# Antibody Fv variants against a Rhizobium T5orf172 domain-containing protein

The target was a T5orf172 domain-containing protein from Rhizobium.

Target sequence: MPTVKDDYLYVLTHPLYPNLCKIGKTFRPKERLSTYNTSDPYRRFTFAHVEPVFDKNLGEKVVHGLLASFRIGRTEWFRCHPDDAVRTLRSIHASTFVTE

Starting Fv, numbered sequentially along each chain: VH: EVQLQESGPSLVKPSQTLSLTCSVTGDSVGDGINSWIRKFPGNKLEYMGYILAREHTNYHPSLKSRISITRDTSKNQYYLQLNSVTTEDTATYYCARYLLDYWGQGTSVTVSS VL: DIVLTQSPATLSVTPGDSVSLSCRASQSVDVLLHWYQQKSHESPRLLIKYAKYRESGIPSRFSGSGSGTDFTLSINSVETEDFGMYFCQQSKSRPWTFGGGTKLEIK

The two are predicted to dock like this:
Amino acid sequence: MPTVKDDYLYVLTHPLYPNLCKIGKTFRPKERLSTYNTSDPYRRFTFAHVEPVFDKNLGEKVVHGLLASFRIGRTEWFRCHPDDAVRTLRSIHASTFVTE
Amino acid sequence: EVQLQESGPSLVKPSQTLSLTCSVTGDSVGDGINSWIRKFPGNKLEYMGYILAREHTNYHPSLKSRISITRDTSKNQYYLQLNSVTTEDTATYYCARYLLDYWGQGTSVTVSS
Amino acid sequence: DIVLTQSPATLSVTPGDSVSLSCRASQSVDVLLHWYQQKSHESPRLLIKYAKYRESGIPSRFSGSGSGTDFTLSINSVETEDFGMYFCQQSKSRPWTFGGGTKLEIK
Repeated sequence: MPTVKDDYLYVLTHPLYPNLCKIGKTFRPKERLSTYNTSDPYRRFTFAHVEPVFDKNLGEKVVHGLLASFRIGRTEWFRCHPDDAVRTLRSIHASTFVTE
Repeated sequence: EVQLQESGPSLVKPSQTLSLTCSVTGDSVGDGINSWIRKFPGNKLEYMGYILAREHTNYHPSLKSRISITRDTSKNQYYLQLNSVTTEDTATYYCARYLLDYWGQGTSVTVSS
Repeated sequence: DIVLTQSPATLSVTPGDSVSLSCRASQSVDVLLHWYQQKSHESPRLLIKYAKYRESGIPSRFSGSGSGTDFTLSINSVETEDFGMYFCQQSKSRPWTFGGGTKLEIK
């Protein structure tokens, strides 16, 4: 029986800000996205990527550290195109689901 | 399968610039962390620096004034340039990617008159 | 810079022995500590990432433990192919640094 780890990292995007993204963590991606969309009248927040990881707190810290120069103030938003953020997130190899 | 191979001169004279190439197959240099590491005589390893997908770099502070790491996605290569070398730069140079999951075979570089 | 001190510098064992290699950091690296093996005439190979997670393809006789400043790589029942150099490396604080290595050799 496959064991699904409930730690995830995500890259949050909004079409109004195509060159920005938020990098966050959750153990319930669908519920997390729904919560973001309660603050958008057109419900247009989406995840460009969701990655299962072995430790979401650690994973978030590592990715935020790699992208620190792009961080907007003290927020978890970055002046970084979502595709580049996804590449960075995947490059730390913290997934709990290795298919190799 | 991801493979990395270093290339460049094995002998460089003091004060010259050392230029090395890492050729990557099986993955894109536009993705992930592209690193250079060197191993000195005596088995001491030094993390020299890296370049990320958006050409964001980070360099070892002792090398910052003379190191440059760049990449060329069309050739799927990334590069090390180390200016003003001395005999203390004699080492085996490795390219490695991501969390240093993948390493090249290493290239021995001697700096000597 | 975070200094990683590995001990012992050399560890002489007979195949079948179980061993522990130590890595101590000069300040906390949390669990951002990774272990590599380098055999003669080979490139380093990642064994353990994030203190305790074994890389794909690494035998189960290798395990890692620790957090903060004190880390251990354990090899249960050393095999002849395990002899070589072992390095720890931290990715908590830039510049990222390696330990000085432990040479595992046949007694």

All structures and binding changes described here came from computer modelling of the interface, not from measurement.

## The light-chain loops and neighboring heavy-chain contacts

The first variant had glutamine in place of heavy-chain His56, tyrosine in place of light-chain Lys49 and methionine in place of light-chain Tyr53. It was predicted to bind more weakly than the starting design. His56 had hydrogen-bonded to target Ser69 and rested against target Phe70, Lys49 had bonded to the backbone of target His93, and Tyr53 had lain against target Phe54. The variant could not be placed reliably on the target. Disturbing these ring and polar contacts together may have been too much, but no replacement could be singled out.

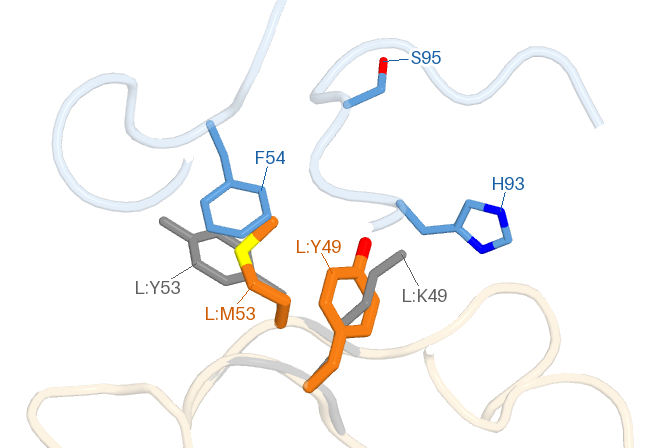
Light-chain tyrosine 49 and methionine 53 are laid onto the earlier pose near target Phe54, His93 and Ser95, with old side chains gray, new ones orange and target residues blue. In every panel, a dashed line is a polar contact in that particular model; a bond that most other predictions lack is treated as absent in the text.

Methionine in place of light-chain Ser56 reduced predicted binding. The serine had only grazed target Val98, and the variant's position was uncertain. So marginal a contact did not explain the loss.

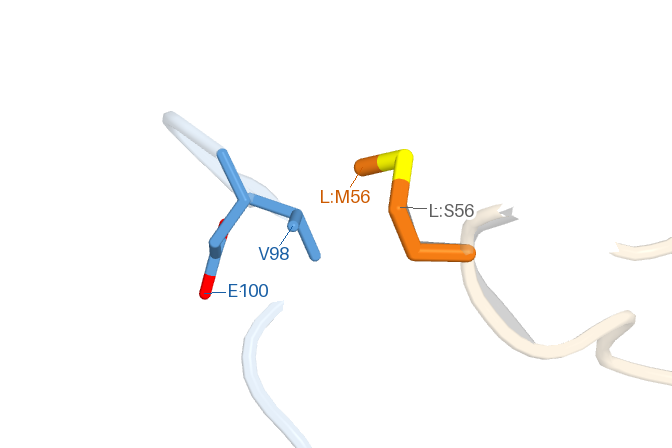
Methionine in place of light-chain Ser56 is laid onto the earlier pose beside target Val98 and Glu100.

With tyrosine in place of light-chain Leu32 and isoleucine in place of light-chain Arg94, the Fv was expected to be a weaker binder. Leu32 had sat against target Leu58 and Val62, while Arg94 had hydrogen-bonded to the backbone of target Gly65. No dependable model of the complex emerged. A tyrosine ring might have crowded the helix, and an isoleucine side chain cannot donate a hydrogen bond, so either could have contributed.

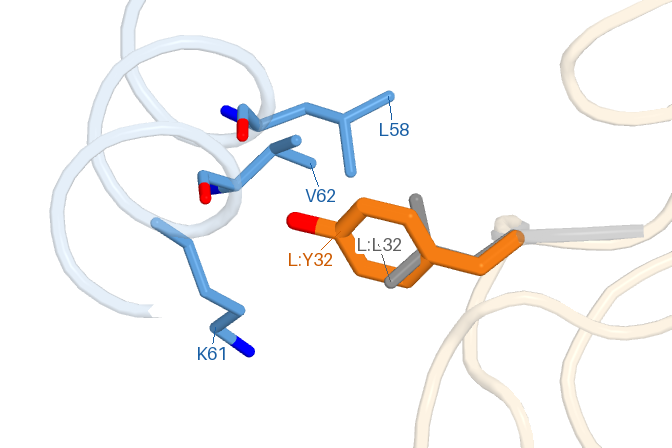
Tyrosine in place of light-chain Leu32 is laid onto the earlier pose with target Leu58, Lys61 and Val62.

Glutamate in place of heavy-chain Asp101 was predicted to weaken binding. The aspartate had lain against target His93 and hydrogen-bonded to it, whereas the variant had no well-defined pose. Since the charge was the same, the extra length of glutamate may have misplaced the carboxylate.

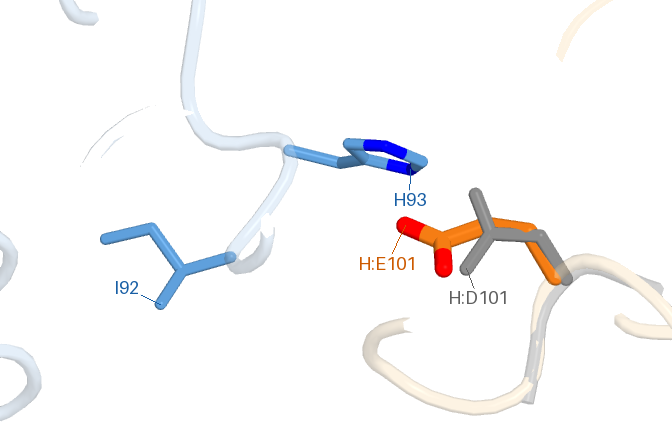
Glutamate in place of heavy-chain Asp101 is laid onto the earlier pose near target Ile92 and His93.

Methionine in place of light-chain Glu55 improved predicted binding. The glutamate had made no lasting contact, but methionine settled against target Phe97, a plausible gain because its flexible, nonpolar chain suits an aromatic ring. The pose also shifted: heavy-chain Tyr98 moved from target His93 to Ala94, heavy-chain Asp101 transferred its hydrogen bond from target His93 to Ser95, and heavy-chain Asp31 stopped packing against target Arg87. This variant became the working design.

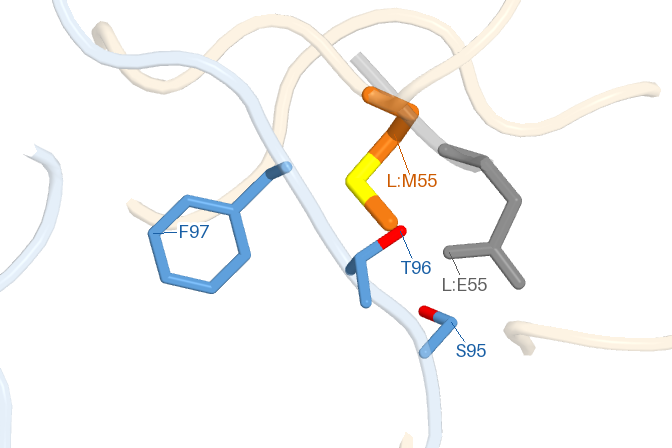
Methionine in place of light-chain Glu55 is shown with target Ser95, Thr96 and Phe97.

## CDR-H3 and CDR-H2 against the target helices

Leucine in place of heavy-chain Tyr98 left predicted binding about the same as in the working design, and it was not kept. The tyrosine had covered target Ser91 and Ala94, while leucine only brushed target Ser91 and Ser95. Light-chain Met55 lost target Phe97 and light-chain Tyr50 lost target Phe54, but heavy-chain His56 gained a hydrogen bond to target Asp84. These changes may have offset each other.

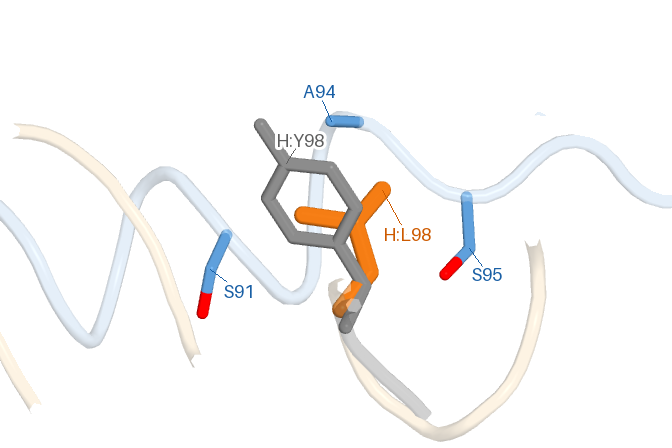
Leucine in place of heavy-chain Tyr98 is shown with target Ser91, Ala94 and Ser95.

Arginine in place of heavy-chain Leu52 made a far inferior variant by the score. The leucine had been in light contact with target Leu66 and Leu67, and with arginine the model found no convincing arrangement. A long, charged side chain was probably hard to accommodate beside these leucines, where it would be partly cut off from water.

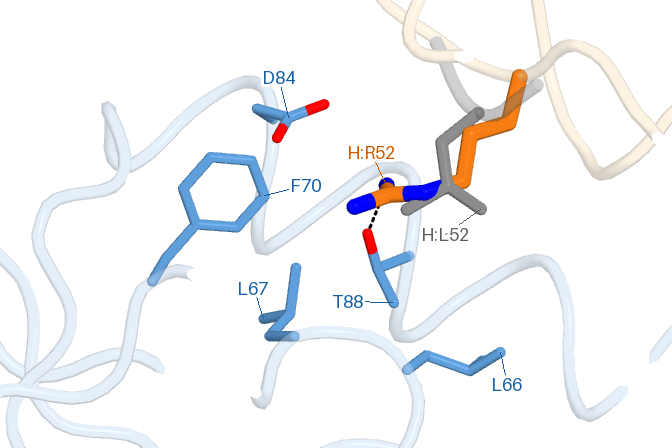
Arginine in place of heavy-chain Leu52 is shown with target Leu66, Leu67, Phe70, Asp84 and Thr88.

Isoleucine in place of heavy-chain Ala53, together with glutamine in place of light-chain Lys92, was predicted to strengthen binding greatly. The alanine had scarcely reached target Arg87, whereas isoleucine fitted against target Leu67, Phe70 and Asp84. Lys92 had had no regular partner, and the glutamine lightly touched target Lys61. Elsewhere, heavy-chain Gly32 gained a backbone-to-backbone hydrogen bond with target Arg87, heavy-chain His56 bonded to target Ser69 and heavy-chain Tyr98 reached target Arg90, although light-chain Arg94 lost a bond to the backbone of target Leu66. Filling a largely nonpolar space and removing a positive charge near a target lysine could both have helped, and their shares were not separated. Both replacements entered the working design.

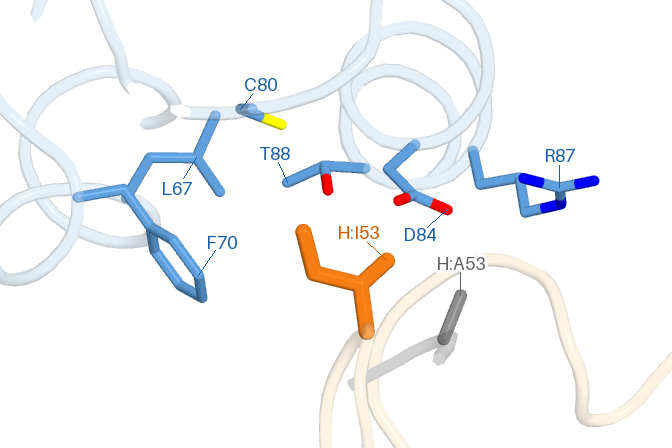
Isoleucine in place of heavy-chain Ala53 is shown with target Leu67, Phe70, Cys80, Asp84, Arg87 and Thr88.

## The target's C-terminal segment and the helices beside it

The next variant carried arginine in place of heavy-chain Tyr102, aspartate in place of light-chain Tyr53 and glutamine in place of light-chain Arg94. Predicted binding was sharply reduced. Tyr102 had lain on target Ala94 and bonded to its backbone, and Tyr53 had lain against target Phe54 and Phe97. Neither charged substitute held a contact, whereas glutamine kept the hydrogen bond to the backbone of target Gly65. The pose moved, pulling heavy-chain Ile53 off target Leu67 and Phe70 and breaking the bond between heavy-chain Gly32 and target Arg87. Removing the aromatic rings was the likeliest cause, though this was not isolated.

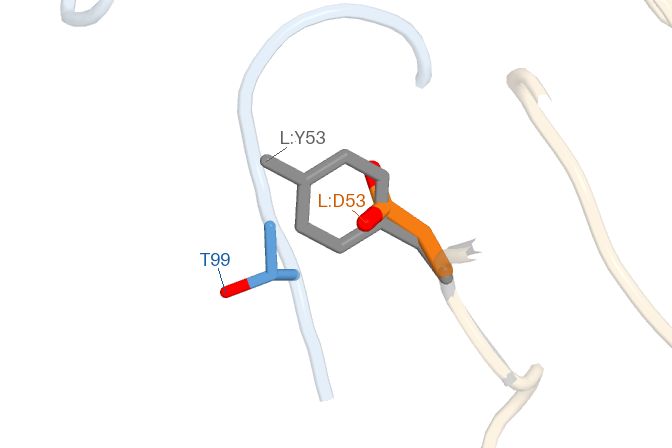
Aspartate in place of light-chain Tyr53 is shown with target Thr99, with the old binder laid onto the new pose.

Isoleucine in place of heavy-chain Leu99 and phenylalanine in place of light-chain Tyr50 left predicted binding essentially unchanged, so neither was retained. Leu99 had skimmed target Val62 and Ser91, and isoleucine skimmed only the valine. Phenylalanine kept the tyrosine's contacts with target Phe54, Leu58 and Val62 but lost Phe97. The ring, more than its hydroxyl, appeared to be what suited this nonpolar patch.

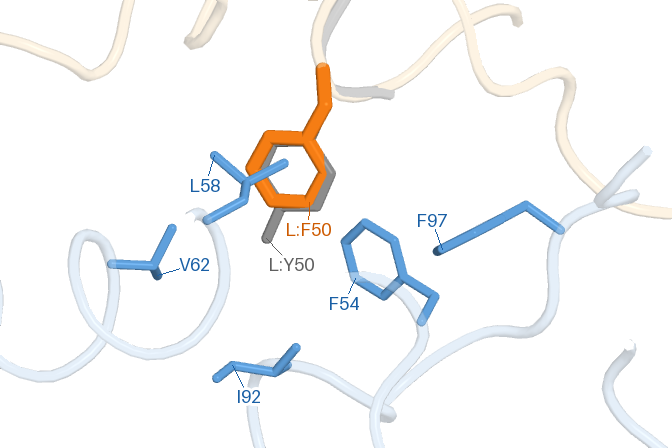
Phenylalanine in place of light-chain Tyr50 is shown with target Phe54, Leu58, Val62, Ile92 and Phe97.

Asparagine in place of light-chain Arg54 made little difference to the score and was set aside. The arginine's main chain had hydrogen-bonded to that of target Val98, while asparagine made no persistent contact. Light-chain Arg94 regained its bond to the backbone of target Leu66, which may have compensated.

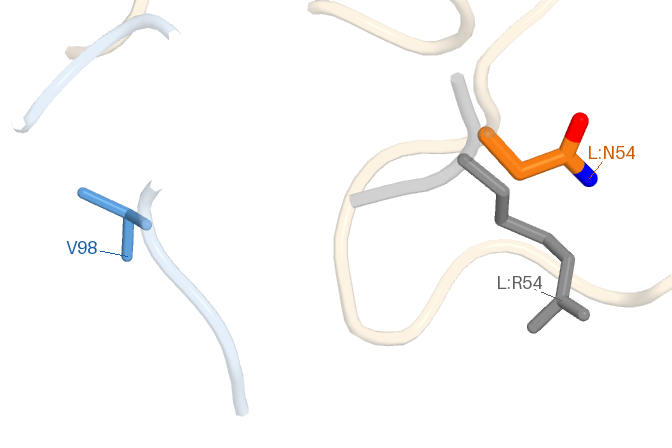
Asparagine in place of light-chain Arg54 is shown with target Val98.

A variant with leucine in place of heavy-chain Ile53 and phenylalanine in place of heavy-chain Tyr102 was predicted to bind about as tightly as the working design, which stayed as it was. Leucine kept target Asp84 but traded Leu67 and Phe70 for Arg87. Phenylalanine still lay on target Ala94, without the tyrosine's hydrogen bond. Heavy-chain Arg54 stopped packing against target Asp84, while heavy-chain Asp31 gained a salt bridge to target Arg90 and heavy-chain His56 a bond to the backbone of target Leu66. Gains and losses seemed to balance.

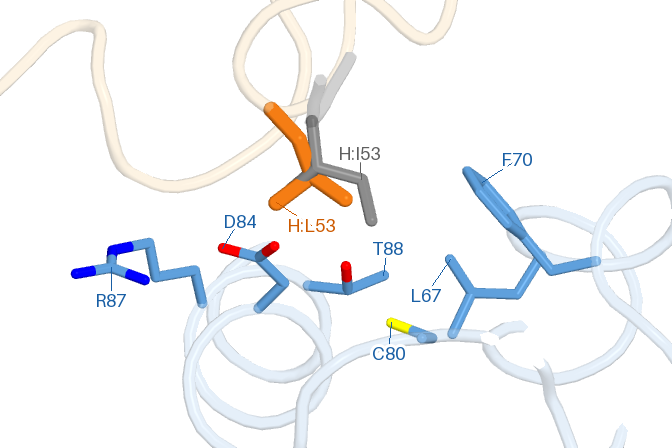
Leucine in place of heavy-chain Ile53 is shown with target Leu67, Phe70, Cys80, Asp84, Arg87 and Thr88.

Lysine in place of light-chain Leu32 and threonine in place of light-chain Arg54 gave what was expected to be a much weaker binder. Leu32 had by now been resting against target Lys61, which the new lysine hardly touched. Threonine preserved the main-chain bond to target Val98. Farther away, heavy-chain Tyr98 lost target Arg90, and heavy-chain Asp101 and Tyr102 lost contacts with target Ala94. Because light-chain position 54 had tolerated asparagine, repulsion between the lysines was the more plausible, though unproven, explanation.

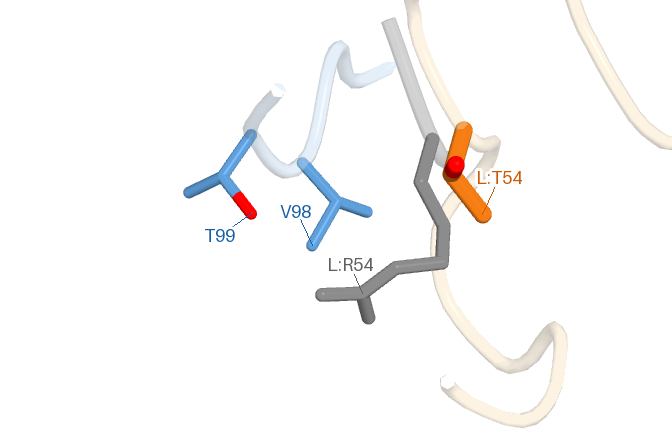
Threonine in place of light-chain Arg54 is shown with target Val98 and Thr99.

Another variant combined asparagine in place of heavy-chain Tyr102, leucine in place of light-chain Lys49 and aspartate in place of light-chain Tyr53. It was predicted to bind far more weakly. Leucine maintained the lysine's contact with target Phe97, but asparagine let go of target Ala94, and aspartate again failed to engage target Phe54 and Phe97. Heavy-chain Gly32 lost its bond to target Arg87 and heavy-chain Tyr98 lost target Arg90 and Ala94, although heavy-chain Asp101 bonded to target His93 again. The same pair of rings had been removed in an earlier large predicted loss, suggesting that at least one of them mattered.

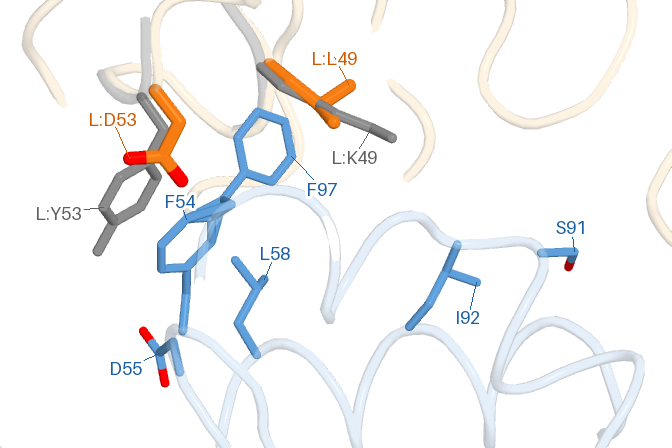
Aspartate in place of light-chain Tyr53 and leucine in place of light-chain Lys49 are shown with target Phe54, Asp55, Leu58, Ser91, Ile92 and Phe97.

## The heavy-chain loops and the edge of CDR-L2

Methionine in place of heavy-chain Leu52 was superior by the score and joined the working design. The leucine had pressed against target Leu66, whereas methionine made only light contact with target Leu66, Leu67 and Thr88, and heavy-chain Ile53 lost target Leu67. The contacts did not account for the gain. Methionine may have fitted because it is flexible and, unlike the arginine tried here, uncharged.

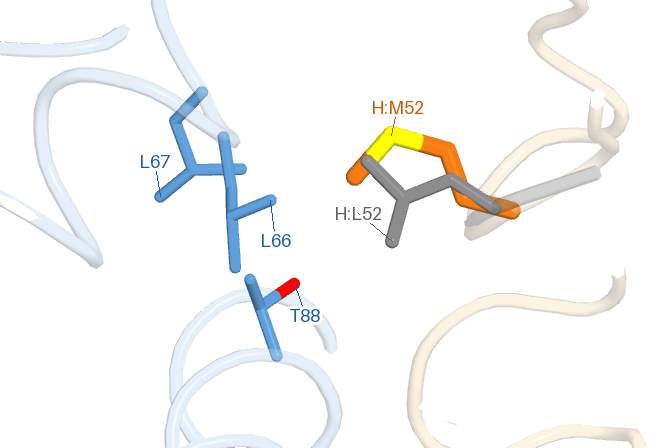
Methionine in place of heavy-chain Leu52 is shown with target Leu66, Leu67 and Thr88.

With aspartate in place of light-chain Ser56, predicted binding was about level, and the serine was kept. Both residues lay against target Thr96 and formed a main-chain hydrogen bond with it. That bond needs no particular side chain, which could explain the tolerance, although bulkier methionine had reduced predicted binding in the starting design.

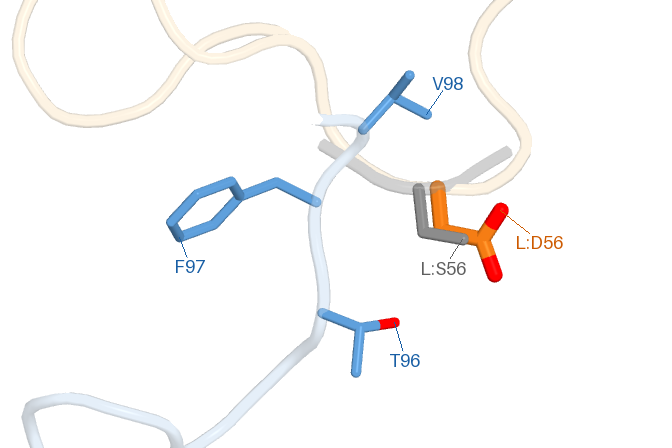
Aspartate in place of light-chain Ser56 is shown with target Thr96, Phe97 and Val98.

In the heavy chain, serine in place of Gly30, leucine in place of Gly32 and histidine in place of Leu99 were together predicted to weaken binding severely. Serine lost the glycine's faint contact with target Arg87. Leucine gave up Gly32's backbone bond to that arginine and merely grazed target Ser91. Histidine lay against target Ser95, away from target Val62, Leu66 and Ser91, which Leu99 had brushed. Heavy-chain Tyr98 slid from target Ser91 and Ala94 to Leu66, and heavy-chain Met52 met target Phe70. Glycine at position 32 may have allowed a close backbone approach that leucine blocked, but the effects could not be disentangled.

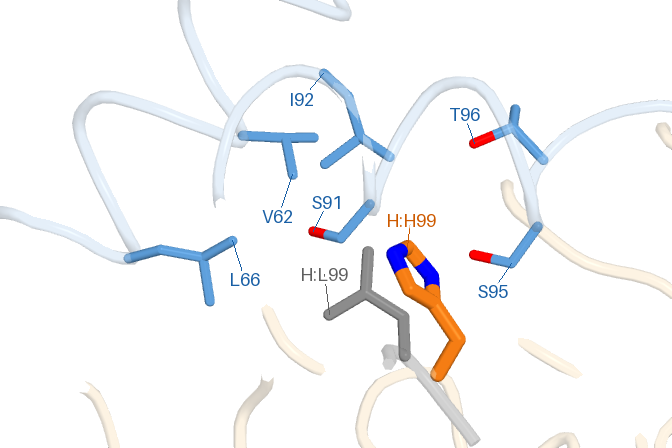
Histidine in place of heavy-chain Leu99 is shown with target Val62, Leu66, Ser91, Ile92, Ser95 and Thr96.

Also in the heavy chain, alanine in place of Gly30, histidine in place of Tyr98 and phenylalanine in place of Tyr102 made a variant predicted to bind more tightly. Alanine touched target Arg87 as lightly as glycine had. Histidine kept the contacts with target Ser91 and Ala94 and added a hydrogen bond to Ser91. Phenylalanine stayed on target Ala94 without bonding to its backbone, while heavy-chain Asp101 stopped packing there. A compact ring able to bond to a serine hydroxyl was a plausible source of the gain, though histidine was never tried alone. All three replacements were carried forward.

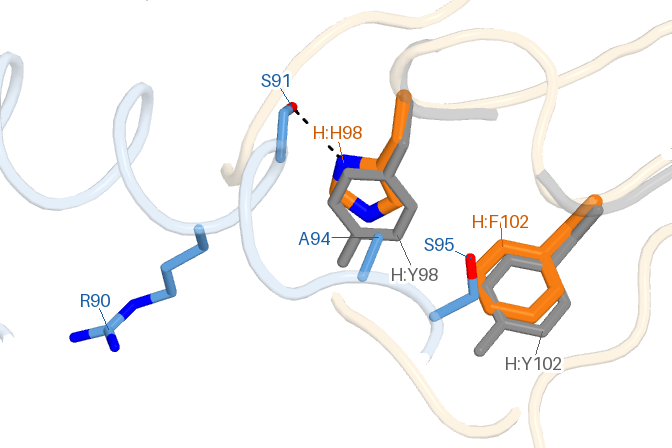
Histidine in place of heavy-chain Tyr98 and phenylalanine in place of heavy-chain Tyr102 are shown with target Arg90, Ser91, Ala94 and Ser95.

## The interface as a whole

That variant was the best overall, with a confidently modelled interface and far stronger predicted binding than the start. It differed from the start by heavy-chain Ala30, Met52, Ile53, His98 and Phe102, and light-chain Met55 and Gln92.

Final sequence: VH: EVQLQESGPSLVKPSQTLSLTCSVTGDSVADGINSWIRKFPGNKLEYMGYIMIREHTNYHPSLKSRISITRDTSKNQYYLQLNSVTTEDTATYYCARHLLDFWGQGTSVTVSS VL: DIVLTQSPATLSVTPGDSVSLSCRASQSVDVLLHWYQQKSHESPRLLIKYAKYRMSGIPSRFSGSGSGTDFTLSINSVETEDFGMYFCQQSQSRPWTFGGGTKLEIK

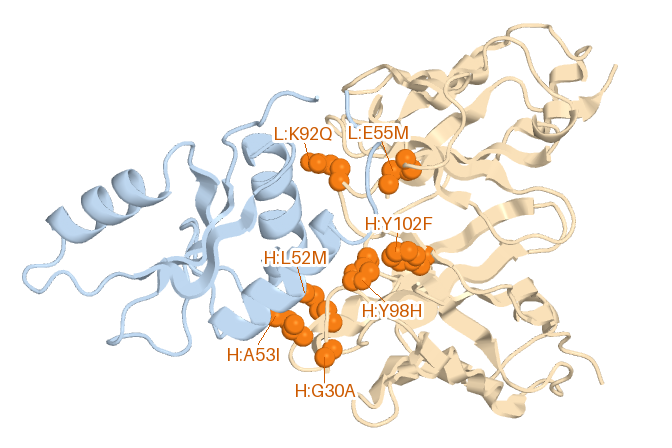
The final complex is shown with the target pale blue, the binder pale orange and the side chains that differ from the start as orange spheres.

The predictions favored nonpolar cover for two target patches. Around target Phe54, Leu58, Val62 and Phe97, that meant aromatic rings at light-chain positions 50 and 53 and methionine at 55. Around target Leu66 and Phe70, it meant methionine at heavy-chain 52 and a branched aliphatic residue at 53, alongside heavy-chain Ile33 and Leu99 and light-chain Trp96. Target Ser91 and Ala94 were best matched by histidine at heavy-chain 98 and an aromatic ring at 102.

The favored design surrounded these patches with polar partners. Heavy-chain Asp31 and Arg54 formed salt bridges with target Arg90 and Asp84, heavy-chain His56 and Asp101 bonded to target Ser69 and Ser95, and light-chain Asp30 and Gln92 engaged target Lys61. Backbone bonds joined heavy-chain Gly32 to target Arg87, and light-chain Arg54 and Ser56 to target Val98 and Thr96.

The predictions argued against arginine at heavy-chain 52 and, in the starting design, against glutamate at heavy-chain 101 and methionine at light-chain 56. On the less direct evidence of combined replacements, they also disfavored lysine or tyrosine at light-chain 32, bulk at heavy-chain 32, and trading the rings at light-chain 53 and heavy-chain 102 for charged or small polar side chains.